The site on this target, a putative nitroreductase TM1586 domain-containing protein from Chloroflexi bacterium HGW-Chloroflexi-3, posed a mixed chemical problem. Acidic side chains, which are costly to strip of water, lay beside aromatic and aliphatic ones, and a binder had to accommodate both. The binder was a 124-residue nanobody, numbered here sequentially rather than by an antibody scheme. All structures and outcomes came from a predictive model, and none was measured.

Target sequence: MAGQRRIPWEDLFFDGAWGVPLLPEGAGTYAKPLEMVRLGPSASNKQPWRIVRSERSFHFFLLRSKGYRNVMTRLAQIDDMQRLDMGIAMCHFELTARELGLTGKWGIVNHGLDFQDDQIEYSVSWVLTD

Starting nanobody: DVQLVESGGGLVQPGGSLRLSCAYSGSTDNIRGFDWYRQAPGKERELVAGIRILPPGKADSTNYADSVKGRFTISRDSAKNTVYLQMNSLKPEDTAVYYCNARVWITPHRYDYWGQGTQVTVSS

Backbone model:
């Protein structure tokens, strides 16, 4: 991990809608869980996790790499690795949140976020529980 | 597409001030922010200041490189389609070509548009 290029916060994390940046200064108690996701490992350093905060939830999405459609077995294998990357991101987020005493639960919710491109895949949400 | 034109550069003595302008036009609906970058001879282009446009009812968010905090201020005037960089207490180390960048977001991708740059020279 050390020495590899990291995608900046504003290209990974959003507040209320796609493209509206969620910066460390505005992330409150969840700044550290988000940073642990950002610094986390991923296949070929693709960093495919995208997170939108909406109300009391963090919605996790997978951004698939261009050109990985169903034309080759290797492309399907790459998609599987990106879904594994999402699982690792969830672990980093949850473990960090729990270490800080932040409570929540994973679930599939109706997030209401529009998709403009089929490269975006909804994975799961962390729903805050006080 | 977005077009950007920088102006306001020039020669100034150390301690002086300049205000750079970045006029933008074209397909502006999806602009989510602007950055000022600078590039000195023989060096890589570096971020100087950024401004992000938040949803209606929220103030713009700004950020600065450590080397310019307290001396430079980024702002915008949406009625004039212009972004400004107010540069105070200028130092010889601020000598560079300054570039305006517009950050456009069309989910899920970011697109960047650049101006041609304006020269700032701070000489004793």
């Amino acid at each position: 991990m050390a020495g590899q290029r990291r995608i900046p916060w504003e290209d990974l994390f959003f507040d209320g809608a796609w493209g509206v940046p969620l910066l460390p200064e505005g992330a409150g108690t969840y700044a550290k869980p988000l940073e642990m996701v950002r610094l986390g490992p991923s296949a070929s350093n693709k960093q495919p996790w995208r997170i939108v905060r909406s109300e009391r939830s963090f919605h996790f999405f997978l951004l698939r790499s261009k050109g990985y459609r169903n034309v080759m077995t290797r492309l399907a294998q790459i998609d599987d690795m990106q879904r594994l990357d999402m699982g690792i991101a969830m672990c980093h987020f949850e473990l960090t949140a729990r270490e800080l005493g932040l409570t929540g639960k994973w679930g599939i919710v109706n997030h209401g976020l529009d998709f403009q491109d089929d490269q975006i895949e909804y994975s799961v949400s962390w729903v805050l529980t006080d | 597409d977005v077009q950007l034109v920088e102006s306001g550069g020039g020669l100034v003595q150390p301690g002086g001030s300049l205000r750079l302008s970045c006029a933008y036009s074209g397909s502006t609906d999806n602009i989510r922010g602007f950055d000022w970058y600078r590039q000195a001879p023989g060096k890589e282009r570096e971020l100087v200041a950024g401004i992000r446009i938040l949803p209606p009812g929220k103030a713009d968010s700004t950020n600065y490189a450590d080397s310019v905090k307290g001396r430079f201020t980024i702002s915008r005037d949406s009625a004039k389609n212009t972004v400004y960089l107010q540069m105070n207490s200028l130092k010889p180390e601020d000598t560079a070509v300054y570039y305006c960048n517009a950050r456009v977001w069309i989910t899920p991708h970011r697109y960047d548009y650049w101006g041609q740059g304006t020269q700032v020279t701070v000489s004793s």

## Variant 1: T107I

T107I, in CDR3, made the nanobody more likely to bind, by the model, and the variant became the incumbent. Threonine had rested against target W18, while isoleucine reached both W18 and F115. Binder W105 also gained a hydrogen bond to the target G19 backbone, and binder P108 met target W18. A fully nonpolar side chain probably suited these aromatic neighbours better.

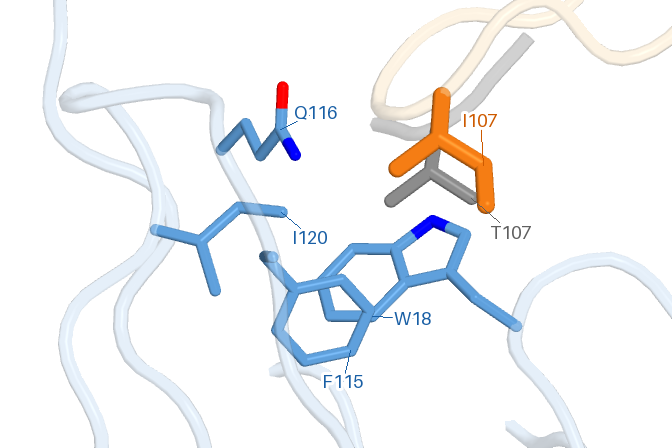
T107I beside target W18, F115, Q116 and I120, with the old side chain gray, the new one orange and target residues blue. These views use one predicted model apiece and draw its polar contacts as dashes; the description keeps to bonds found in a majority of the models.

## Variant 2: R103N

With R103N in CDR3, predicted binding became far less likely, and the incumbent stayed. Arginine had formed salt bridges with target E10 and D11. The asparagine variant could not be placed reliably, so the lost charge pairing was only a possible cause.

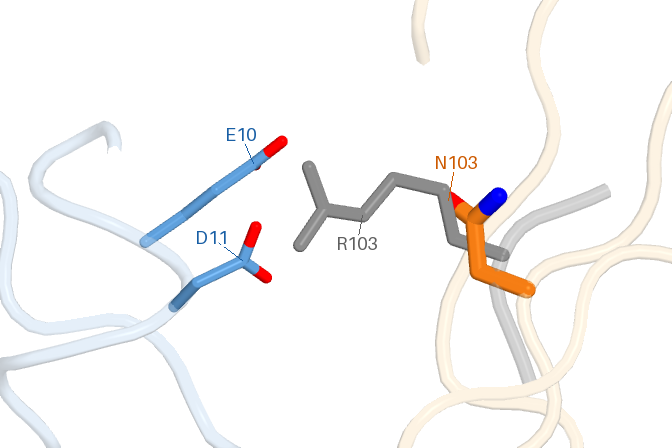
R103N with target E10 and D11.

## Variant 3: R52Y

The model judged the CDR2 variant R52Y less likely to bind, and it was dropped. Tyrosine kept arginine's packing against target E10 and P21 and added L23, but a hydrogen bond replaced the salt bridge to E10. Binder P108 also lost touch with target Q119. Here, the added packing apparently fell short of covering the losses.

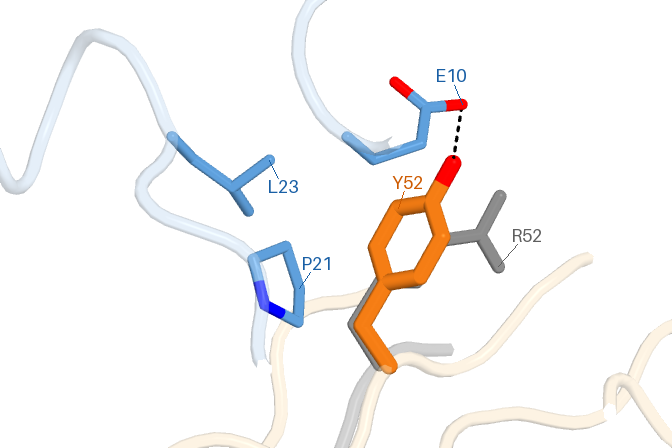
R52Y with target E10, P21 and L23.

## Variant 4: V104A

V104A in CDR3 raised the modelled likelihood of binding and was carried forward. Neither valine nor alanine touched the target consistently. Elsewhere, binder R32 gained contact with target V20 and binder P55 with target D15, while binder P108 lost target Q119. The benefit may have come through loop shape, since no direct contact explained it.

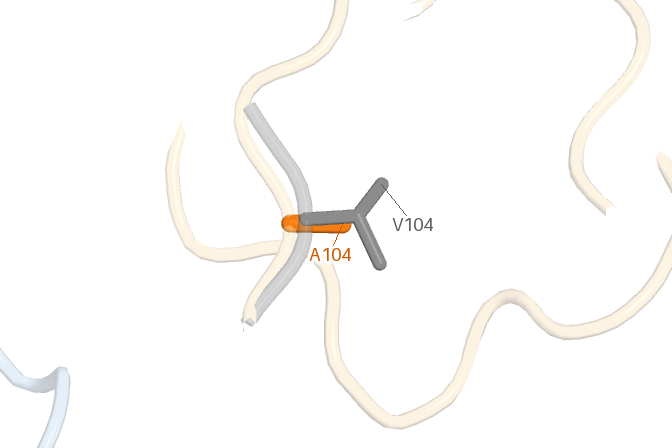
V104A, with no target residue near enough to draw.

## Variant 5: P55A

P55A in CDR2 gave a design far more likely to bind, by the model, and it became the incumbent. Proline had touched target D15 and V20, whereas alanine kept only D15. However, binder L54 now lay against target P21, and the backbone of binder P108 hydrogen-bonded to target W18. Removing the proline ring may have let the loops settle more favorably.

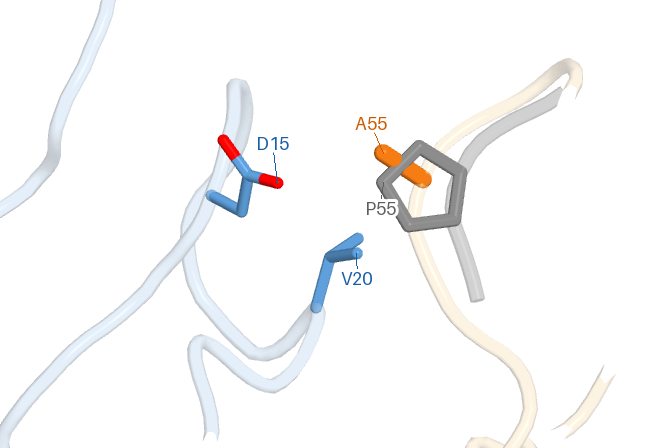
P55A with target D15 and V20.

## Variant 6: I107W

Binding was predicted to be far less likely with I107W, which was discarded. Isoleucine touched only target W18 in the incumbent, and tryptophan added F14, R50 and I120. Meanwhile, binder R32 left target V20, binder L54 left target P21, and binder R103 lost its salt bridge to target D11. The bulky ring seemed to gain local contact by displacing other parts of the interface.

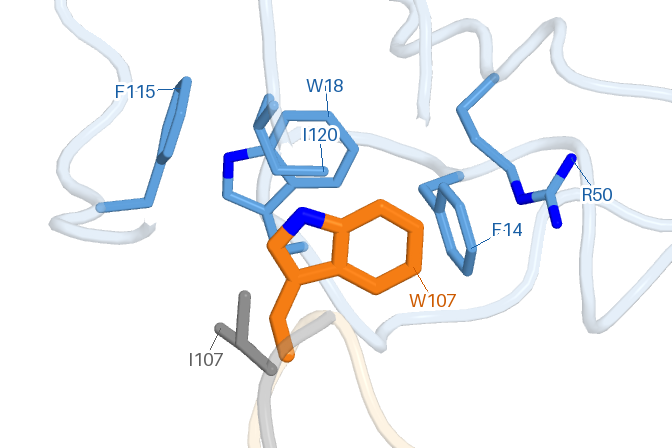
I107W among target F14, W18, R50, F115 and I120.

## Variant 7: R32Y

R32Y in CDR1 left the design about as likely to bind, by the model, and was not adopted. Arginine had lain against target G19 and V20; tyrosine instead met E10 and P21 and hydrogen-bonded to D11. Among other shifts, binder W105 and P108 lost their hydrogen bonds to target G19 and W18. Gains and losses appeared to cancel.

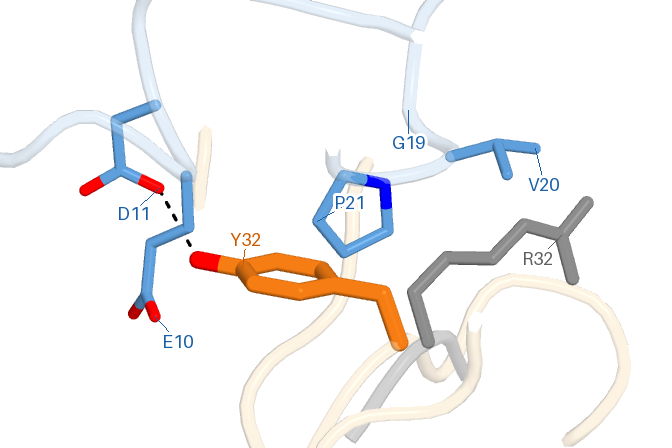
R32Y with target E10, D11, G19, V20 and P21.

## Variant 8: P108H

P108H in CDR3 lowered the predicted chance of binding, so proline stayed. Histidine preserved the packing against target W18, L63, D117 and I120 and hydrogen-bonded to D117. The backbone hydrogen bond to W18 disappeared, as did the bonds from binder W105 to target G19 and binder H109 to target Q119. Proline's constrained backbone may have held these groups in register.

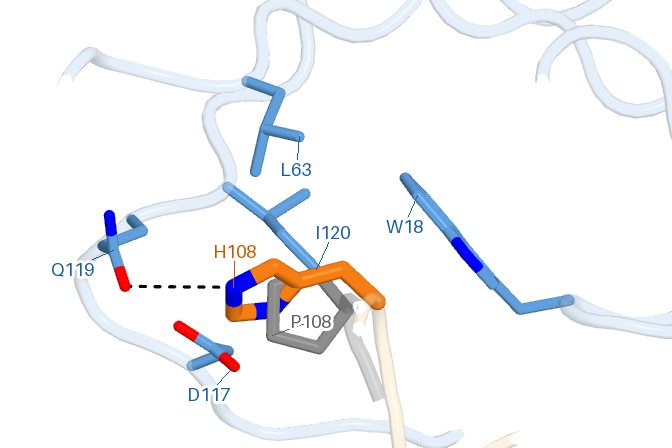
P108H with target W18, L63, D117, Q119 and I120.

## Variant 9: R110Y

By the model, the CDR3 variant R110Y was far less likely to bind, and it was set aside. Arginine had packed against target D11 and formed a salt bridge with it, which neutral tyrosine could not reproduce. No dependable complex emerged, suggesting that this pairing helped position the nanobody.

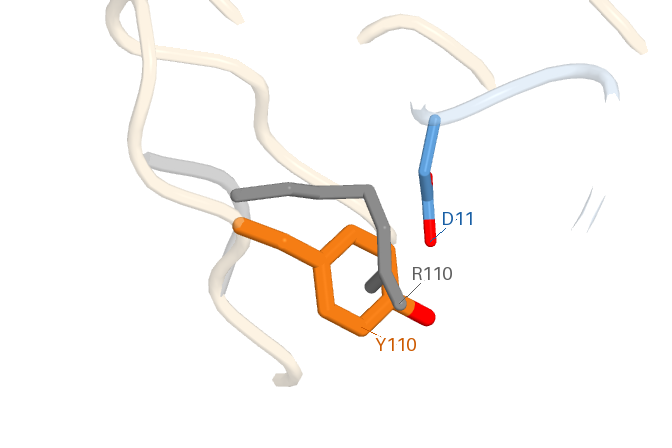
R110Y laid onto the incumbent's pose, beside target D11.

## Variant 10: R103Q

R103Q made no appreciable difference to the predicted likelihood of binding, and the incumbent stood. Glutamine gave up the salt bridges to target E10 and D11 and made no lasting contact, and binder K58 lost its bridge to target D15. The bridges from position 103 thus looked dispensable in this design. Charge loss alone could not explain the contrast with R103N, which had a shorter side chain and was tried in an earlier incumbent.

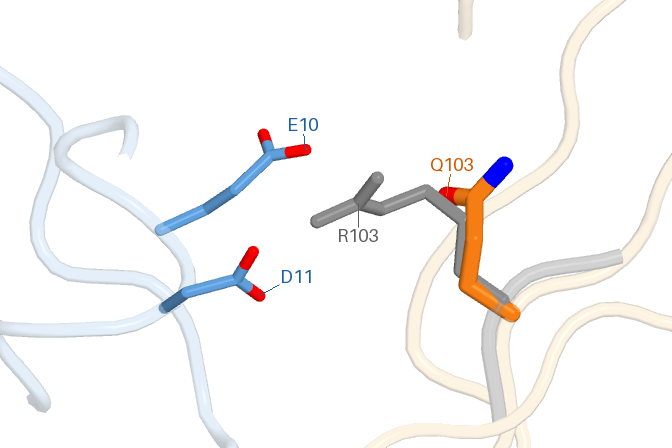
R103Q with target E10 and D11.

## Variant 11: I107F

The I107F variant came out less likely to bind in the model and was not kept. Like tryptophan, phenylalanine reached beyond target W18 to F14, R50 and I120. Binder L54 lost target P21, and binder K58 and R103 lost their salt bridges to target D15 and D11, respectively. The milder penalty for the smaller ring was consistent with a size limit.

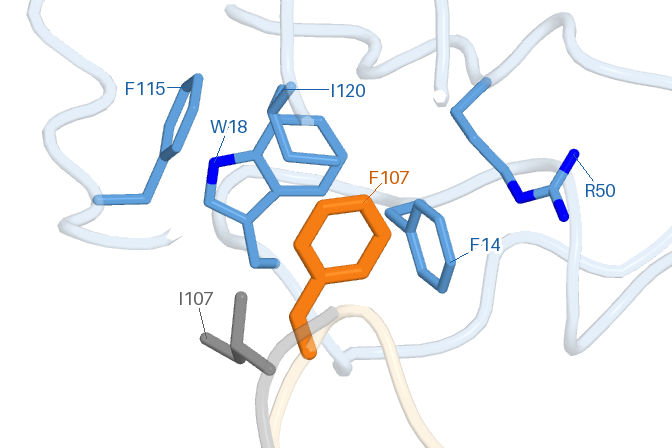
I107F among target F14, W18, R50, F115 and I120.

## Variant 12: P108I

P108I reduced the modelled chance of binding, leaving the incumbent in place. Isoleucine kept target W18, L63 and I120, exchanged D117 for R50, and lacked the backbone hydrogen bond to W18. Binder W105 lost both its contact with target W18 and its bond to G19. New contacts from binder I107 to target D114 and binder H109 to target D117 evidently did not compensate.

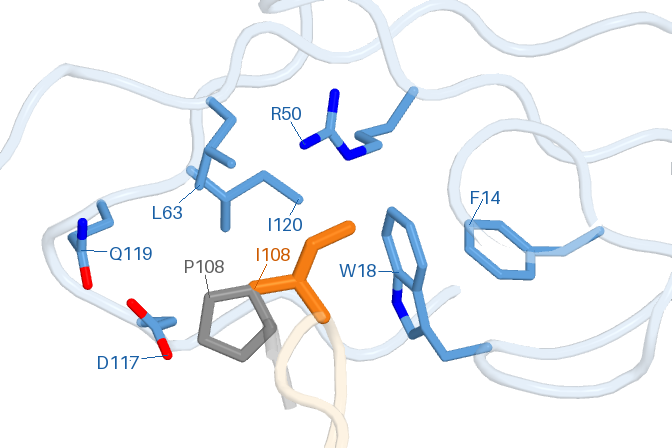
P108I with nearby target residues, including W18, R50, L63, D117 and I120.

## Variant 13: R52Y

Tried again, now alongside V104A+P55A, R52Y was about as likely to bind as the incumbent, by the model, and was not retained. Tyrosine again swapped the salt bridge to target E10 for a hydrogen bond, keeping L23 and adding P21. Binder R32 gained target P21, while binder R103 lost its packing against target E10 and its bridge to D11. The contacts did not show why this background was more tolerant.

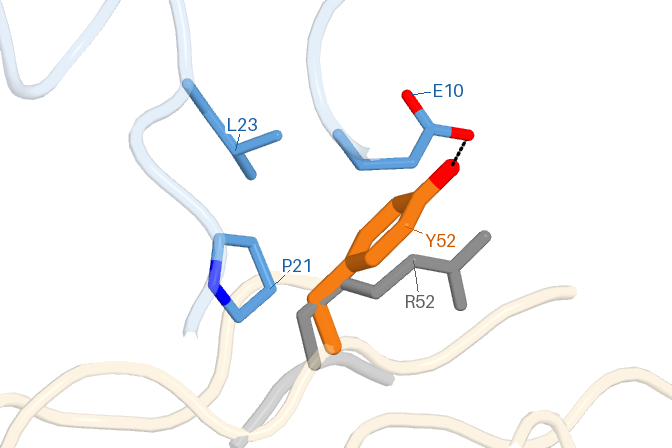
R52Y with target E10, P21 and L23.

## Variant 14: R32D

R32D made binding far less likely in the prediction and was rejected. Arginine had contacted target G19 and V20, but with aspartate the model found no convincing arrangement. Since neutral tyrosine had been tolerated, repulsion from the acidic site was a more plausible cause than loss of the positive charge.

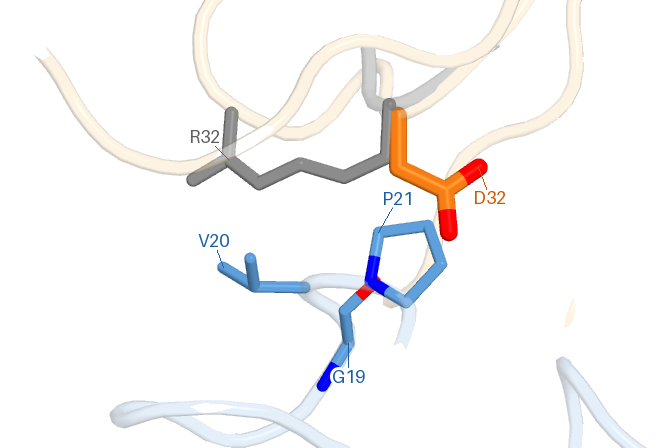
R32D laid onto the incumbent's pose, near target G19, V20 and P21.

## Variant 15: P108V

The model rated P108V less likely to bind, and the incumbent remained. Valine touched target W18, R50 and I120 but lost L63, D117 and the backbone bond to W18. Binder H109 gained a hydrogen bond to target D117, while binder W105 lost its packing against target W18 and its bond to G19. Every replacement for P108 broke that G19 bond, which pointed to a role for proline in shaping the loop.

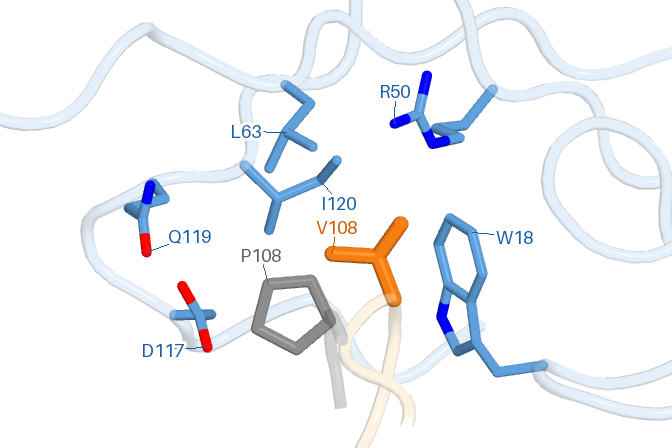
P108V with target W18, R50, L63, D117, Q119 and I120.

## Variant 16: R110G

With R110G, the nanobody was far less likely to bind, by the model, so arginine was kept. Glycine removed the side chain that had paired with target D11, and the complex could not be modelled with confidence. That a large and a tiny neutral residue fared alike suggested that arginine's charge and reach mattered.

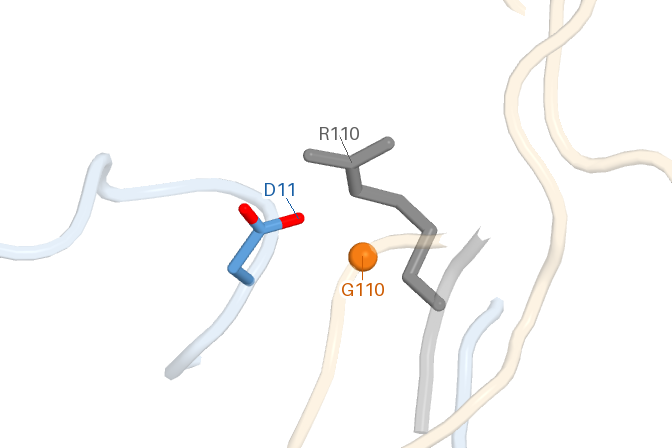
R110G laid onto the incumbent's pose, beside target D11.

## The resulting design and the target's preferences

The best design was variant 5, carrying P55A+V104A+T107I. By the model, it was far more likely to bind than the starting nanobody, and its interface was predicted with confidence.

Final sequence: DVQLVESGGGLVQPGGSLRLSCAYSGSTDNIRGFDWYRQAPGKERELVAGIRILAPGKADSTNYADSVKGRFTISRDSAKNTVYLQMNSLKPEDTAVYYCNARAWIIPHRYDYWGQGTQVTVSS

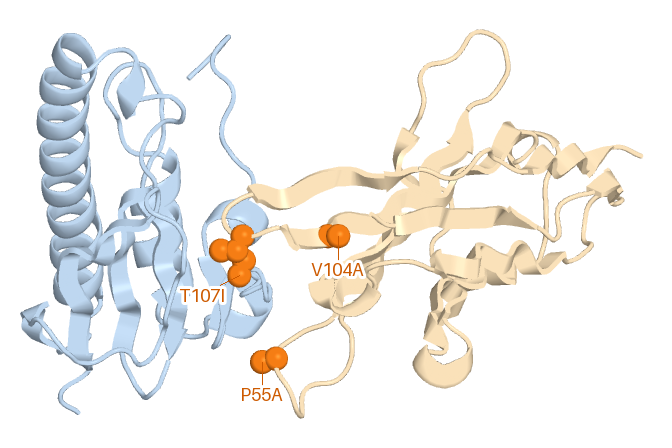
The whole final complex, with the target pale blue, the binder pale orange and side chains that differ from the start as orange spheres.

The predictions favored a CDR3 that combined nonpolar packing around target W18 with a salt bridge from binder R110 to target D11. Binder position 107 did best with a medium-sized aliphatic side chain, and 108 with proline. Binder W105 covered target F14, W18 and G19, and binder H109 hydrogen-bonded to target Q119, although neither was varied. Alanine was preferred at binder positions 55 and 104, probably because it helped other residues fit.

Arginine was never bettered at binder positions 32, 52 and 103, but the final design tolerated tyrosine at 32 or 52 and glutamine at 103, each taken singly. The predictions argued against an acid at 32, asparagine at 103, aromatic bulk at 107, and replacing either P108 or R110. Extra contacts at one position tended not to help when they cost hydrogen bonds or packing elsewhere.